# Fitting a minibinder to a Paenibacillus DUF4830 protein

The surface this binder covers is built from helices, strands and a long loop. It belongs to the target, a DUF4830 domain-containing protein from Paenibacillus, shown here as what may be a single domain.

Target sequence: MYEKYLLEKDLTVVKNMGEEKQYILTRDKLTHLPYMALWGVQNKDVTPYINKEITSKSYIVKNKSLASKLDLRKNDKLKATLLIVDQQIVGGYLLITNTDPAEIPAGLGFSLTGGDIEELSKKDFQTWQQDWISKYKD

The starting design is a 70-residue minibinder: NLDLQNLAMQVSQHFDEIEEDDSKLILRRDGREVTIISRGNDVTASGDVSPQLAVFAKRFFKRRGKRFRV

Predicted complex (target, then binder):
Amino acid sequence: MYEKYLLEKDLTVVKNMGEEKQYILTRDKLTHLPYMALWGVQNKDVTPYINKEITSKSYIVKNKSLASKLDLRKNDKLKATLLIVDQQIVGGYLLITNTDPAEIPAGLGFSLTGGDIEELSKKDFQTWQQDWISKYKD
Amino acid sequence: NLDLQNLAMQVSQHFDEIEEDDSKLILRRDGREVTIISRGNDVTASGDVSPQLAVFAKRFFKRRGKRFRV
Repeated sequence: MYEKYLLEKDLTVVKNMGEEKQYILTRDKLTHLPYMALWGVQNKDVTPYINKEITSKSYIVKNKSLASKLDLRKNDKLKATLLIVDQQIVGGYLLITNTDPAEIPAGLGFSLTGGDIEELSKKDFQTWQQDWISKYKD
Repeated sequence: NLDLQNLAMQVSQHFDEIEEDDSKLILRRDGREVTIISRGNDVTASGDVSPQLAVFAKRFFKRRGKRFRV
């Protein structure tokens, strides 16, 4: 089921990394890194998921168009993580990871279509962050 | 501190807890902690600083006119 969802988004699964995390999406998490950025690329109102238990499941995926867009290097991999609430996929994101333990890939995550926060929101990050925190902070 | 906030954003995928204020950034994962303190143009990191993070942070602050040391 989850791998079919990824395939429908043109993400070919190479490896199932399994369940990564379970957590409660508190307003505190939602307004701080890293979760602010991971939920920020969902490009939708995340109010329905506040204080819900989130299950994440991760896969190594491939997509030639995204590899080109994101300028992936030889040892870079795409890790897709699905966000699941009550057994329903409600979102997901991509992170660039690397098989070389000497590397530290930098940057925020991307939507499952390869967009970053600024591209999706049409705002610079500082403006987006202020708006996001204002919206979701208690 | 904009530089500390921007650094936190760029490395956030490698940590599961990030605390920041005007002069300090704390990065945590799996019981390991890095503390980065900014005083003027001098930035100092302590704790469990990986070589990869050190190289990245040194370049990051150099491009912003600051000296970085572990």

Each round makes one mutation in the best design so far and is judged against that design. Nothing here is measured: the structures are computed, and every effect on binding is a prediction drawn from the modelled interface.

## Around target Leu33 and Ile104

Ile18, in the binder's first strand, rests against target Leu33. Does Ile18→Trp weaken or strengthen the association with the target?

It is predicted to weaken it, so Ile18 stays. The variant cannot be placed reliably on the target, which leaves no new contacts to read. The bulky indole ring may be too large for this spot.

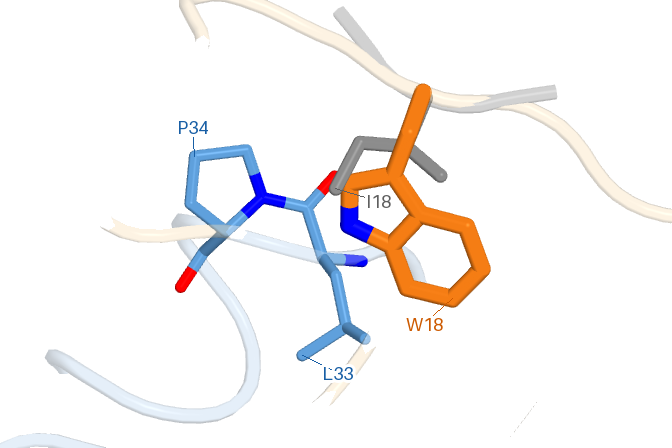
Ile18→Trp laid onto the earlier design's pose near target Leu33 and Pro34, with the old side chain gray, the new one orange and target residues blue. Each close-up shows one of several predicted models, with close polar atoms joined by dashes; the description keeps to bonds found in a majority of the models.

Phe15, in a binder loop, only grazes target Pro34. After Phe15→Tyr, how well does the binder bind?

Better than before, by prediction, and Tyr15 is carried forward. The binder shifts, and the ring now lies against target Ile104. Binder Gln10 gains contact with target Leu108, while binder Gln13 loses its hydrogen bond to the backbone of target Gly107. Binder His14 trades target Ile104 for Ala106 and moves its hydrogen bond from the backbone of Pro105 to that of Gly107. The benefit may come from this resettling as much as from the added hydroxyl.

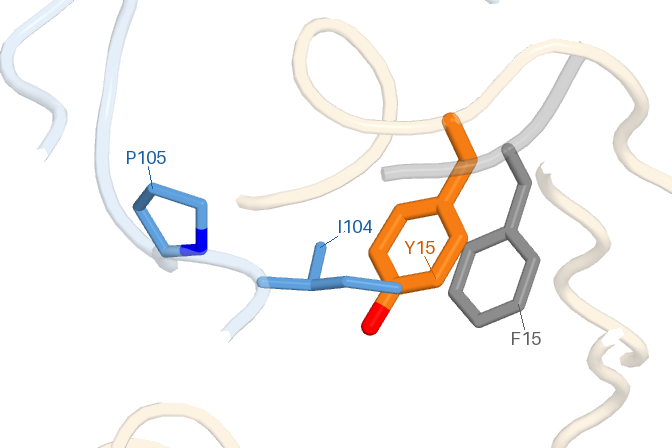
Phe15→Tyr, with target Ile104 and Pro105.

## Along the target's long loop

Arg32, in the binder's third strand, hydrogen-bonds to the backbone of target Pro101 and Ala102 and leans on Ile104. Is complex formation favored or disfavored by Arg32→Lys?

Strongly disfavored in the prediction, so Arg32 stays. Lysine makes only faint contact with target Ala102. Since the positive charge is preserved, the loop probably needs arginine's longer reach and its fork of hydrogen-bond donors.

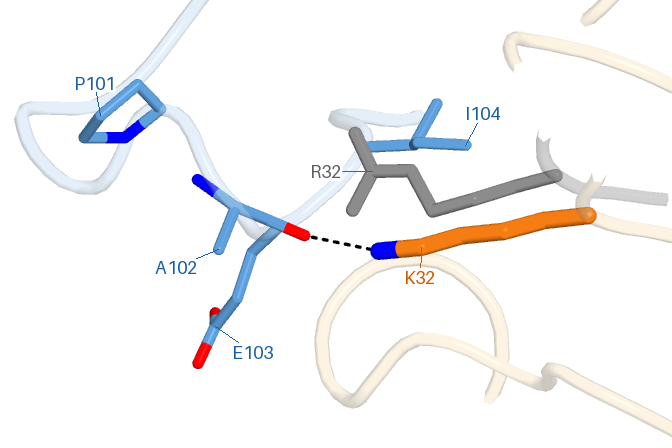
Arg32→Lys, with target Pro101, Ala102, Glu103 and Ile104.

Val11, in the binder's first helix, sits against target Ala106. Does Val11→Ala weaken or strengthen the association?

The modelled association is much weaker, and Val11 is retained. No dependable arrangement of the complex emerges. Removing valine's two methyl groups plausibly leaves a gap that the target's small alanine cannot fill.

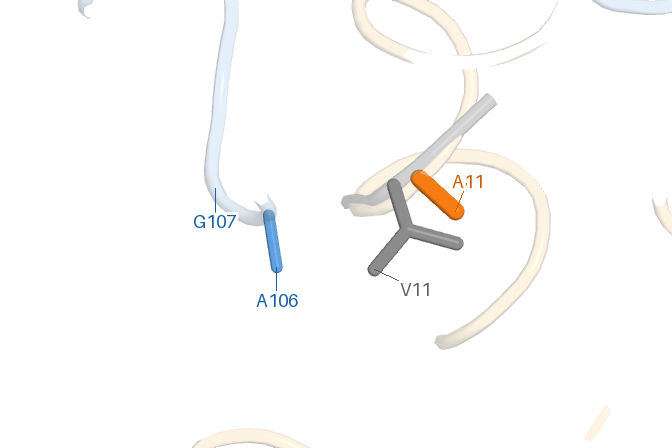
Val11→Ala laid onto the earlier design's pose, with target Ala106 and Gly107.

Next door, binder Gln10 forms backbone-to-backbone hydrogen bonds with target Gly107 and Leu108, and touches Leu108 and Phe125. How well does the binder bind after Gln10→Glu?

It is expected to bind better, and Glu10 joins the design. The backbone bonds and the Leu108 contact persist, while the Phe125 contact disappears. Glutamate adds a negative charge in nearly the same shape, but the contacts do not explain the gain.

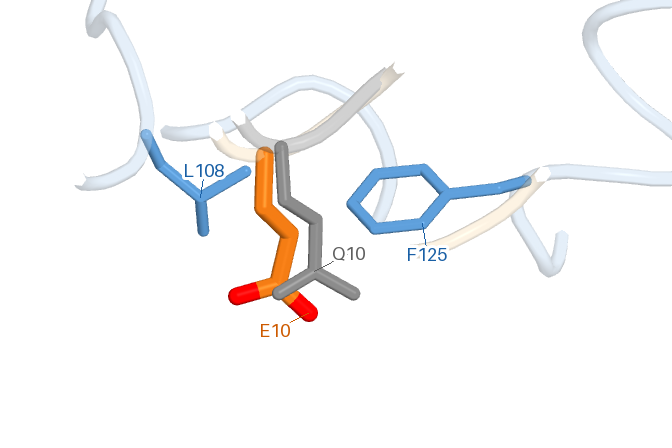
Gln10→Glu, with target Leu108 and Phe125.

## Contacts from the binder's strands

In the best design so far, Ile18 touches both Leu33 and Pro34 of the target. Does Ile18→Val favor or disfavor complex formation?

The computation says it favors it, so Val18 is kept. Valine holds on to Leu33 and lets go of Pro34. Together with the tryptophan result, this suggests that a compact hydrophobic side chain fits more comfortably here.

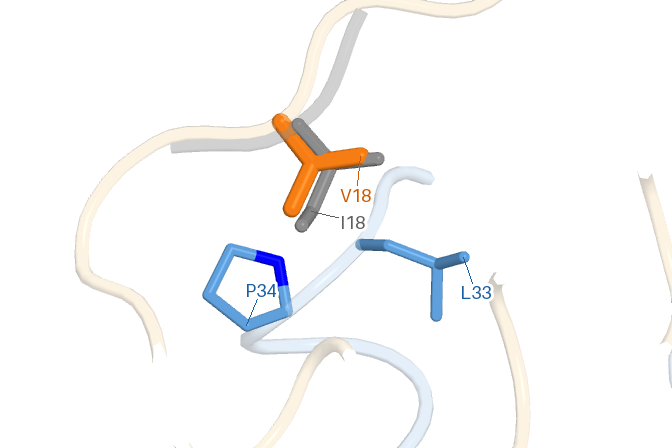
Ile18→Val, with target Leu33 and Pro34.

Binder Arg32 now hydrogen-bonds to the backbone of target Ala102 and still lies against Ile104. Does Arg32→Pro weaken or strengthen the association?

It weakens the predicted association, and arginine remains. Proline has no lasting contact with the target, and the binder moves. Binder Glu10 and Gln13 gain hydrogen bonds to the backbone of target Gly107, but binder Leu2 loses target Gln126, and binder Met9 loses target Leu33 and Trp128. As with lysine, losing arginine's hold on the loop is the likely cause. Proline cannot donate a hydrogen bond and may also distort the strand.

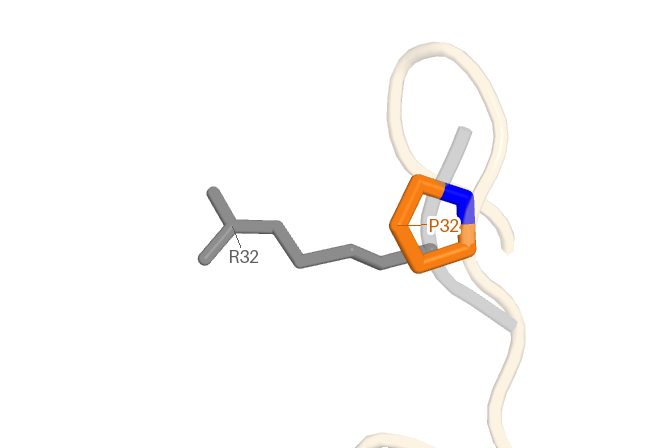
Arg32→Pro, with the old binder laid onto the new pose.

## The pocket beside target Pro34

Ser12, in the binder's first helix, nestles against target Leu33 and Pro34. After Ser12→Ile, how well does the binder bind?

Far less well, according to the prediction, so Ser12 stays. The variant finds no trustworthy position on the target. Although the neighbors are hydrophobic, there is probably too little room for a branched side chain this large.

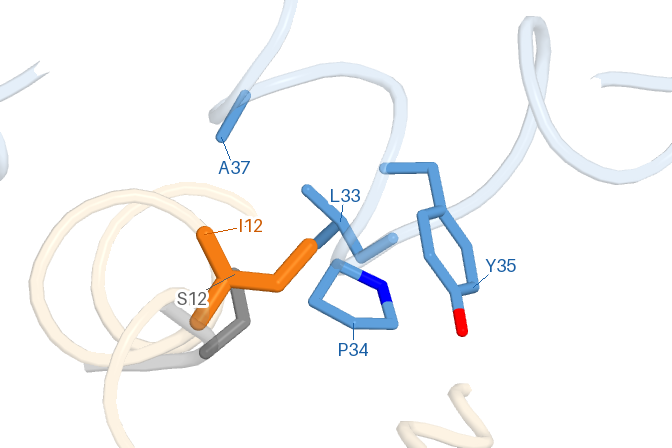
Ser12→Ile laid onto the earlier design's pose, with target Leu33, Pro34, Tyr35 and Ala37.

The same serine, still against target Leu33 and Pro34, is next replaced by an aromatic residue. Is complex formation favored or disfavored by Ser12→Phe?

It is computed to be heavily disfavored, and serine is again retained. The binder's placement is too uncertain to assign contacts. With both a branched chain and a flat ring faring badly, size looks like the shared problem.

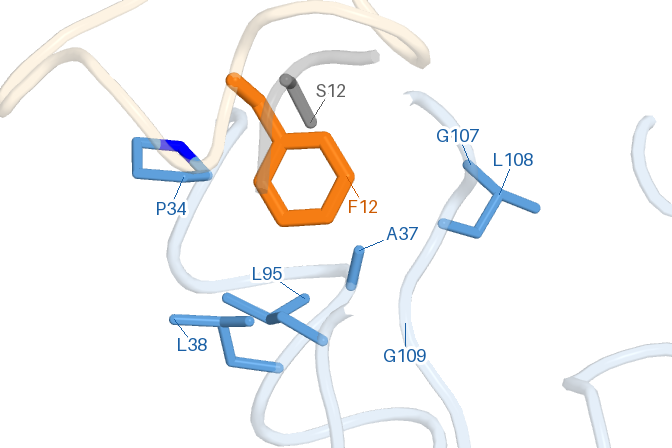
Ser12→Phe, with nearby target residues including Pro34, Ala37, Leu38 and Leu108.

Binder Gln13, one step along the helix, lies among target Ala37, Leu38 and Leu95. Does Gln13→Met weaken or strengthen the association?

It strengthens it in the model, and Met13 is adopted. Methionine keeps those contacts and also reaches target Tyr93 and Gly109. A flexible, nonpolar chain probably suits this greasy pocket better than an amide, which must give up water to enter it.

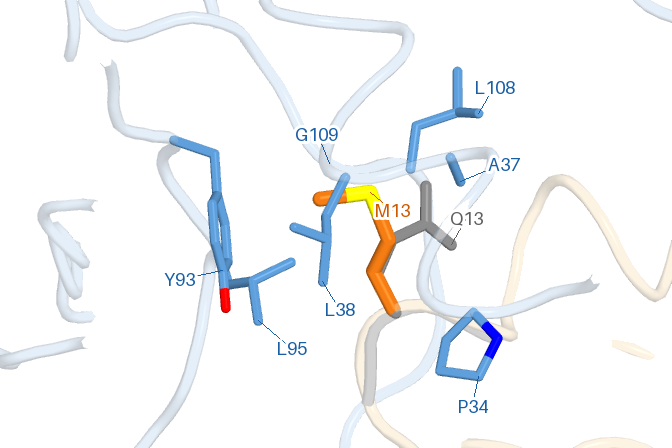
Gln13→Met, with nearby target residues including Ala37, Leu38, Tyr93, Leu95 and Gly109.

## Around the rim of the interface

Val18, on the binder's first strand, contacts target Leu33. How well does the binder bind after Val18→Lys?

Predicted binding is much poorer, so Val18 stays. Lysine finds no stable partner, and the binder slides. Binder Asn6 gains contact with target Asp124 and hydrogen bonds to the backbone of Phe125 and Gln126. Meanwhile binder Glu10 loses its backbone bond to target Leu108, and binder Ser12 leaves target Leu33 and Pro34. A long, charged chain seems unable to supply the small hydrophobic contact that helps seat the binder.

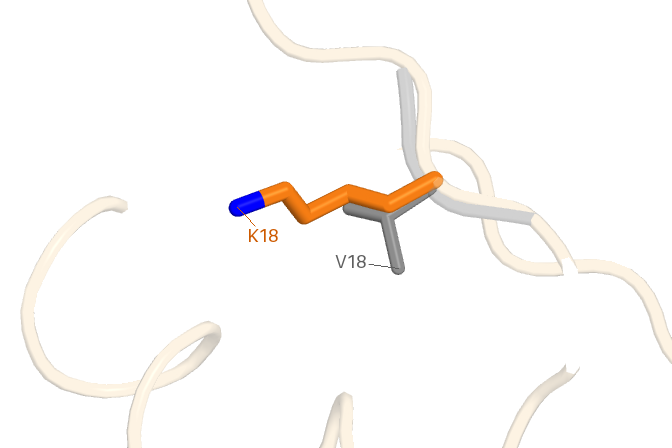
Val18→Lys, with the old binder laid onto the new pose.

In the best design so far, Asn6 of the first helix just brushes target Phe125. Is complex formation favored or disfavored by Asn6→Ala?

Neither, as far as the prediction can tell, and Asn6 is left in place. Alanine makes no consistent contact with the target, so the amide was probably contributing little.

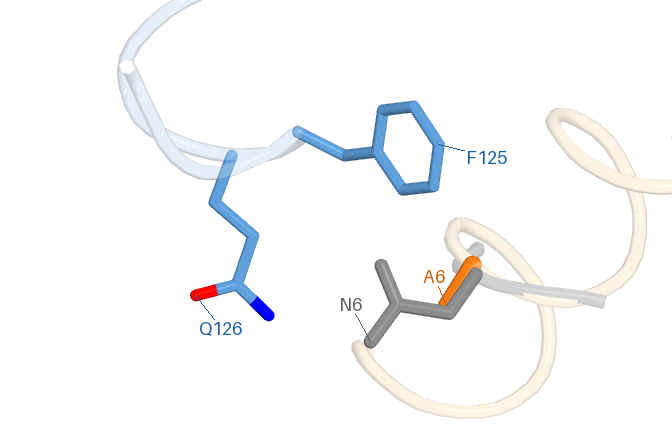
Asn6→Ala, with target Phe125 and Gln126.

Gln52, in the binder's second helix, hydrogen-bonds to target Glu103 and rests on Glu103 and Pro105. Does Gln52→Tyr weaken or strengthen the association?

It is predicted to do neither, so Gln52 stays. Tyrosine still lies against Glu103 and Pro105, and it also touches target Asn98, which takes over as its hydrogen-bond partner. The exchange appears roughly even.

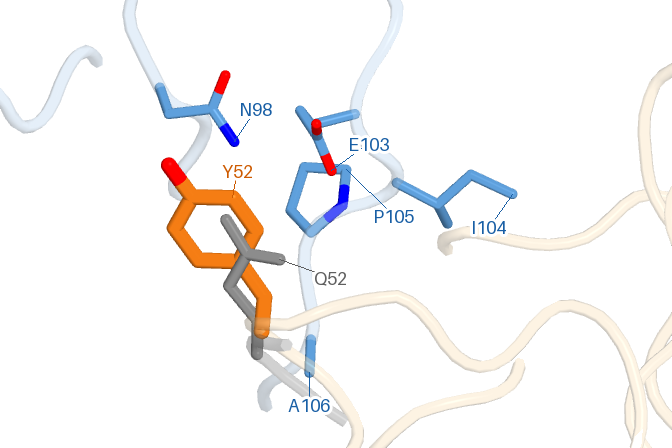
Gln52→Tyr, with nearby target residues including Asn98, Glu103 and Pro105.

Leu2, at the start of the binder's first helix, leans on target Gln126. After Leu2→Ile, how well does the binder bind?

It is expected to bind about as well as before, and Leu2 remains. Isoleucine meets the same target residue, suggesting that this site cares little about where the side chain branches.

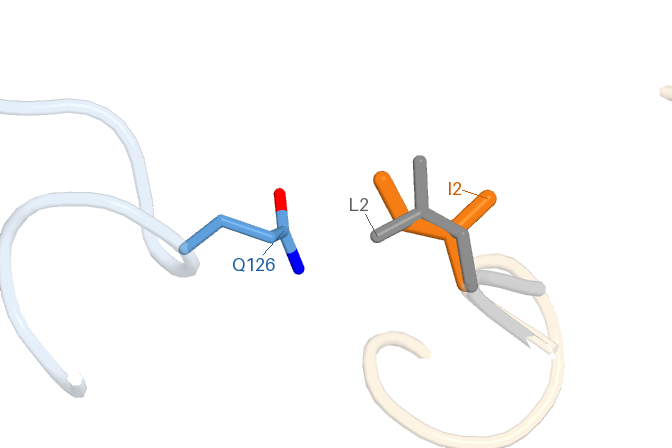
Leu2→Ile, with target Gln126.

Ala8, also in the binder's first helix, makes glancing contact with target Leu33. Does Ala8→His favor or disfavor complex formation?

It sharply disfavors the modelled complex, so Ala8 is kept. No reliable binding geometry is found, leaving the cause uncertain. An imidazole ring may crowd the target or the binder's own fold where a methyl group fits.

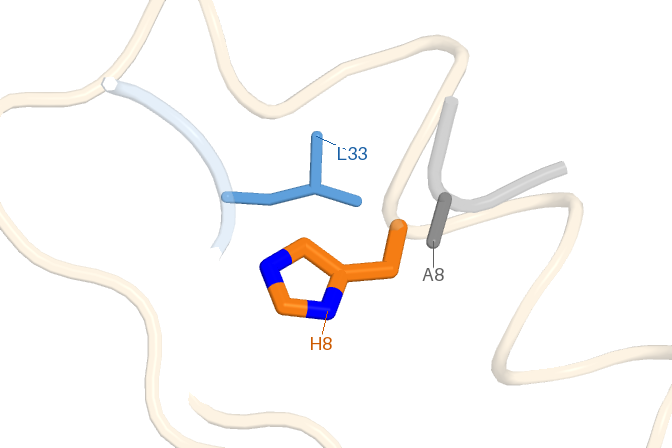
Ala8→His laid near target Leu33.

Glu20, in the binder's first strand, only skims target Leu33. Does Glu20→Gln weaken or strengthen the association?

The computed association is about the same, and Glu20 stays. Glutamine touches Leu33 just as lightly, while binder Arg32 gains packing against target Ala102. The negative charge here appears to matter little.

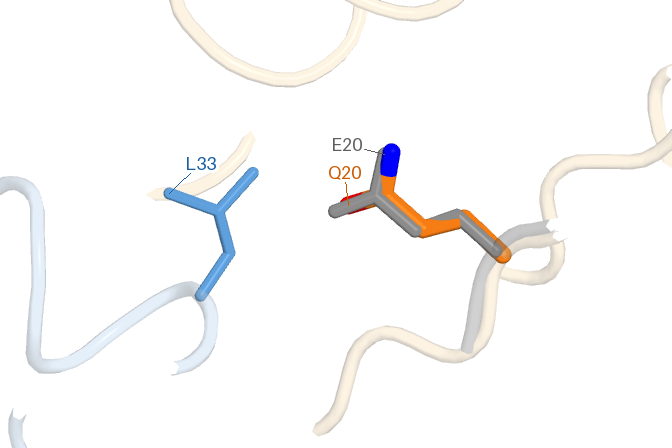
Glu20→Gln, with target Leu33.

## The whole interface

The overall best design carries Gln10→Glu, Gln13→Met, Phe15→Tyr and Ile18→Val. It is predicted to bind far better than the starting design, and its interface is modelled with confidence.

Final sequence: NLDLQNLAMEVSMHYDEVEEDDSKLILRRDGREVTIISRGNDVTASGDVSPQLAVFAKRFFKRRGKRFRV

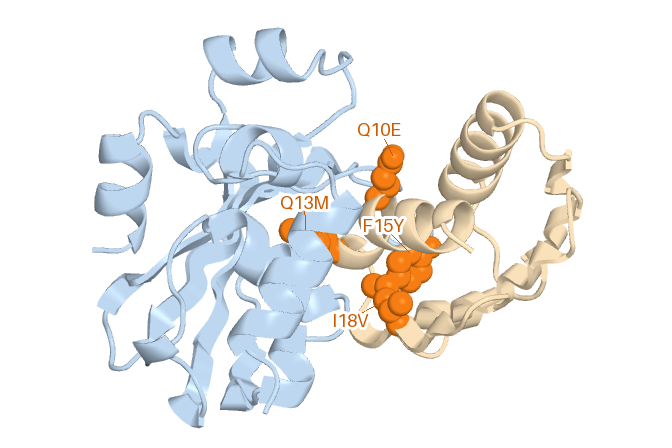
The whole final complex, with the target pale blue, the binder pale orange and the side chains that differ from the start as orange spheres.

The predictions favor a binder whose first helix carries much of the interface. Position 13 suits a flexible hydrophobic side chain reaching target Ala37, Leu38, Tyr93 and Leu95. Binder Met9, never varied, covers target Leu33, Phe125 and Trp128. Binder position 10 pairs its backbone with target Gly107 and Leu108 and does better as glutamate than glutamine, while position 11 prefers valine's bulk to alanine against target Ala106.

Beyond that helix, the predictions favor binder Tyr15 against target Ile104, binder Arg32 bonded to the loop's backbone, and a compact hydrophobic residue such as Val18 against target Leu33. They argue against enlarging binder Ala8 or Ser12, trimming Val11, putting a bulky or charged residue at 18, or replacing Arg32, even with lysine. Binder positions 2, 6, 20 and 52 each tolerate the one mutation tried there, with no predicted gain.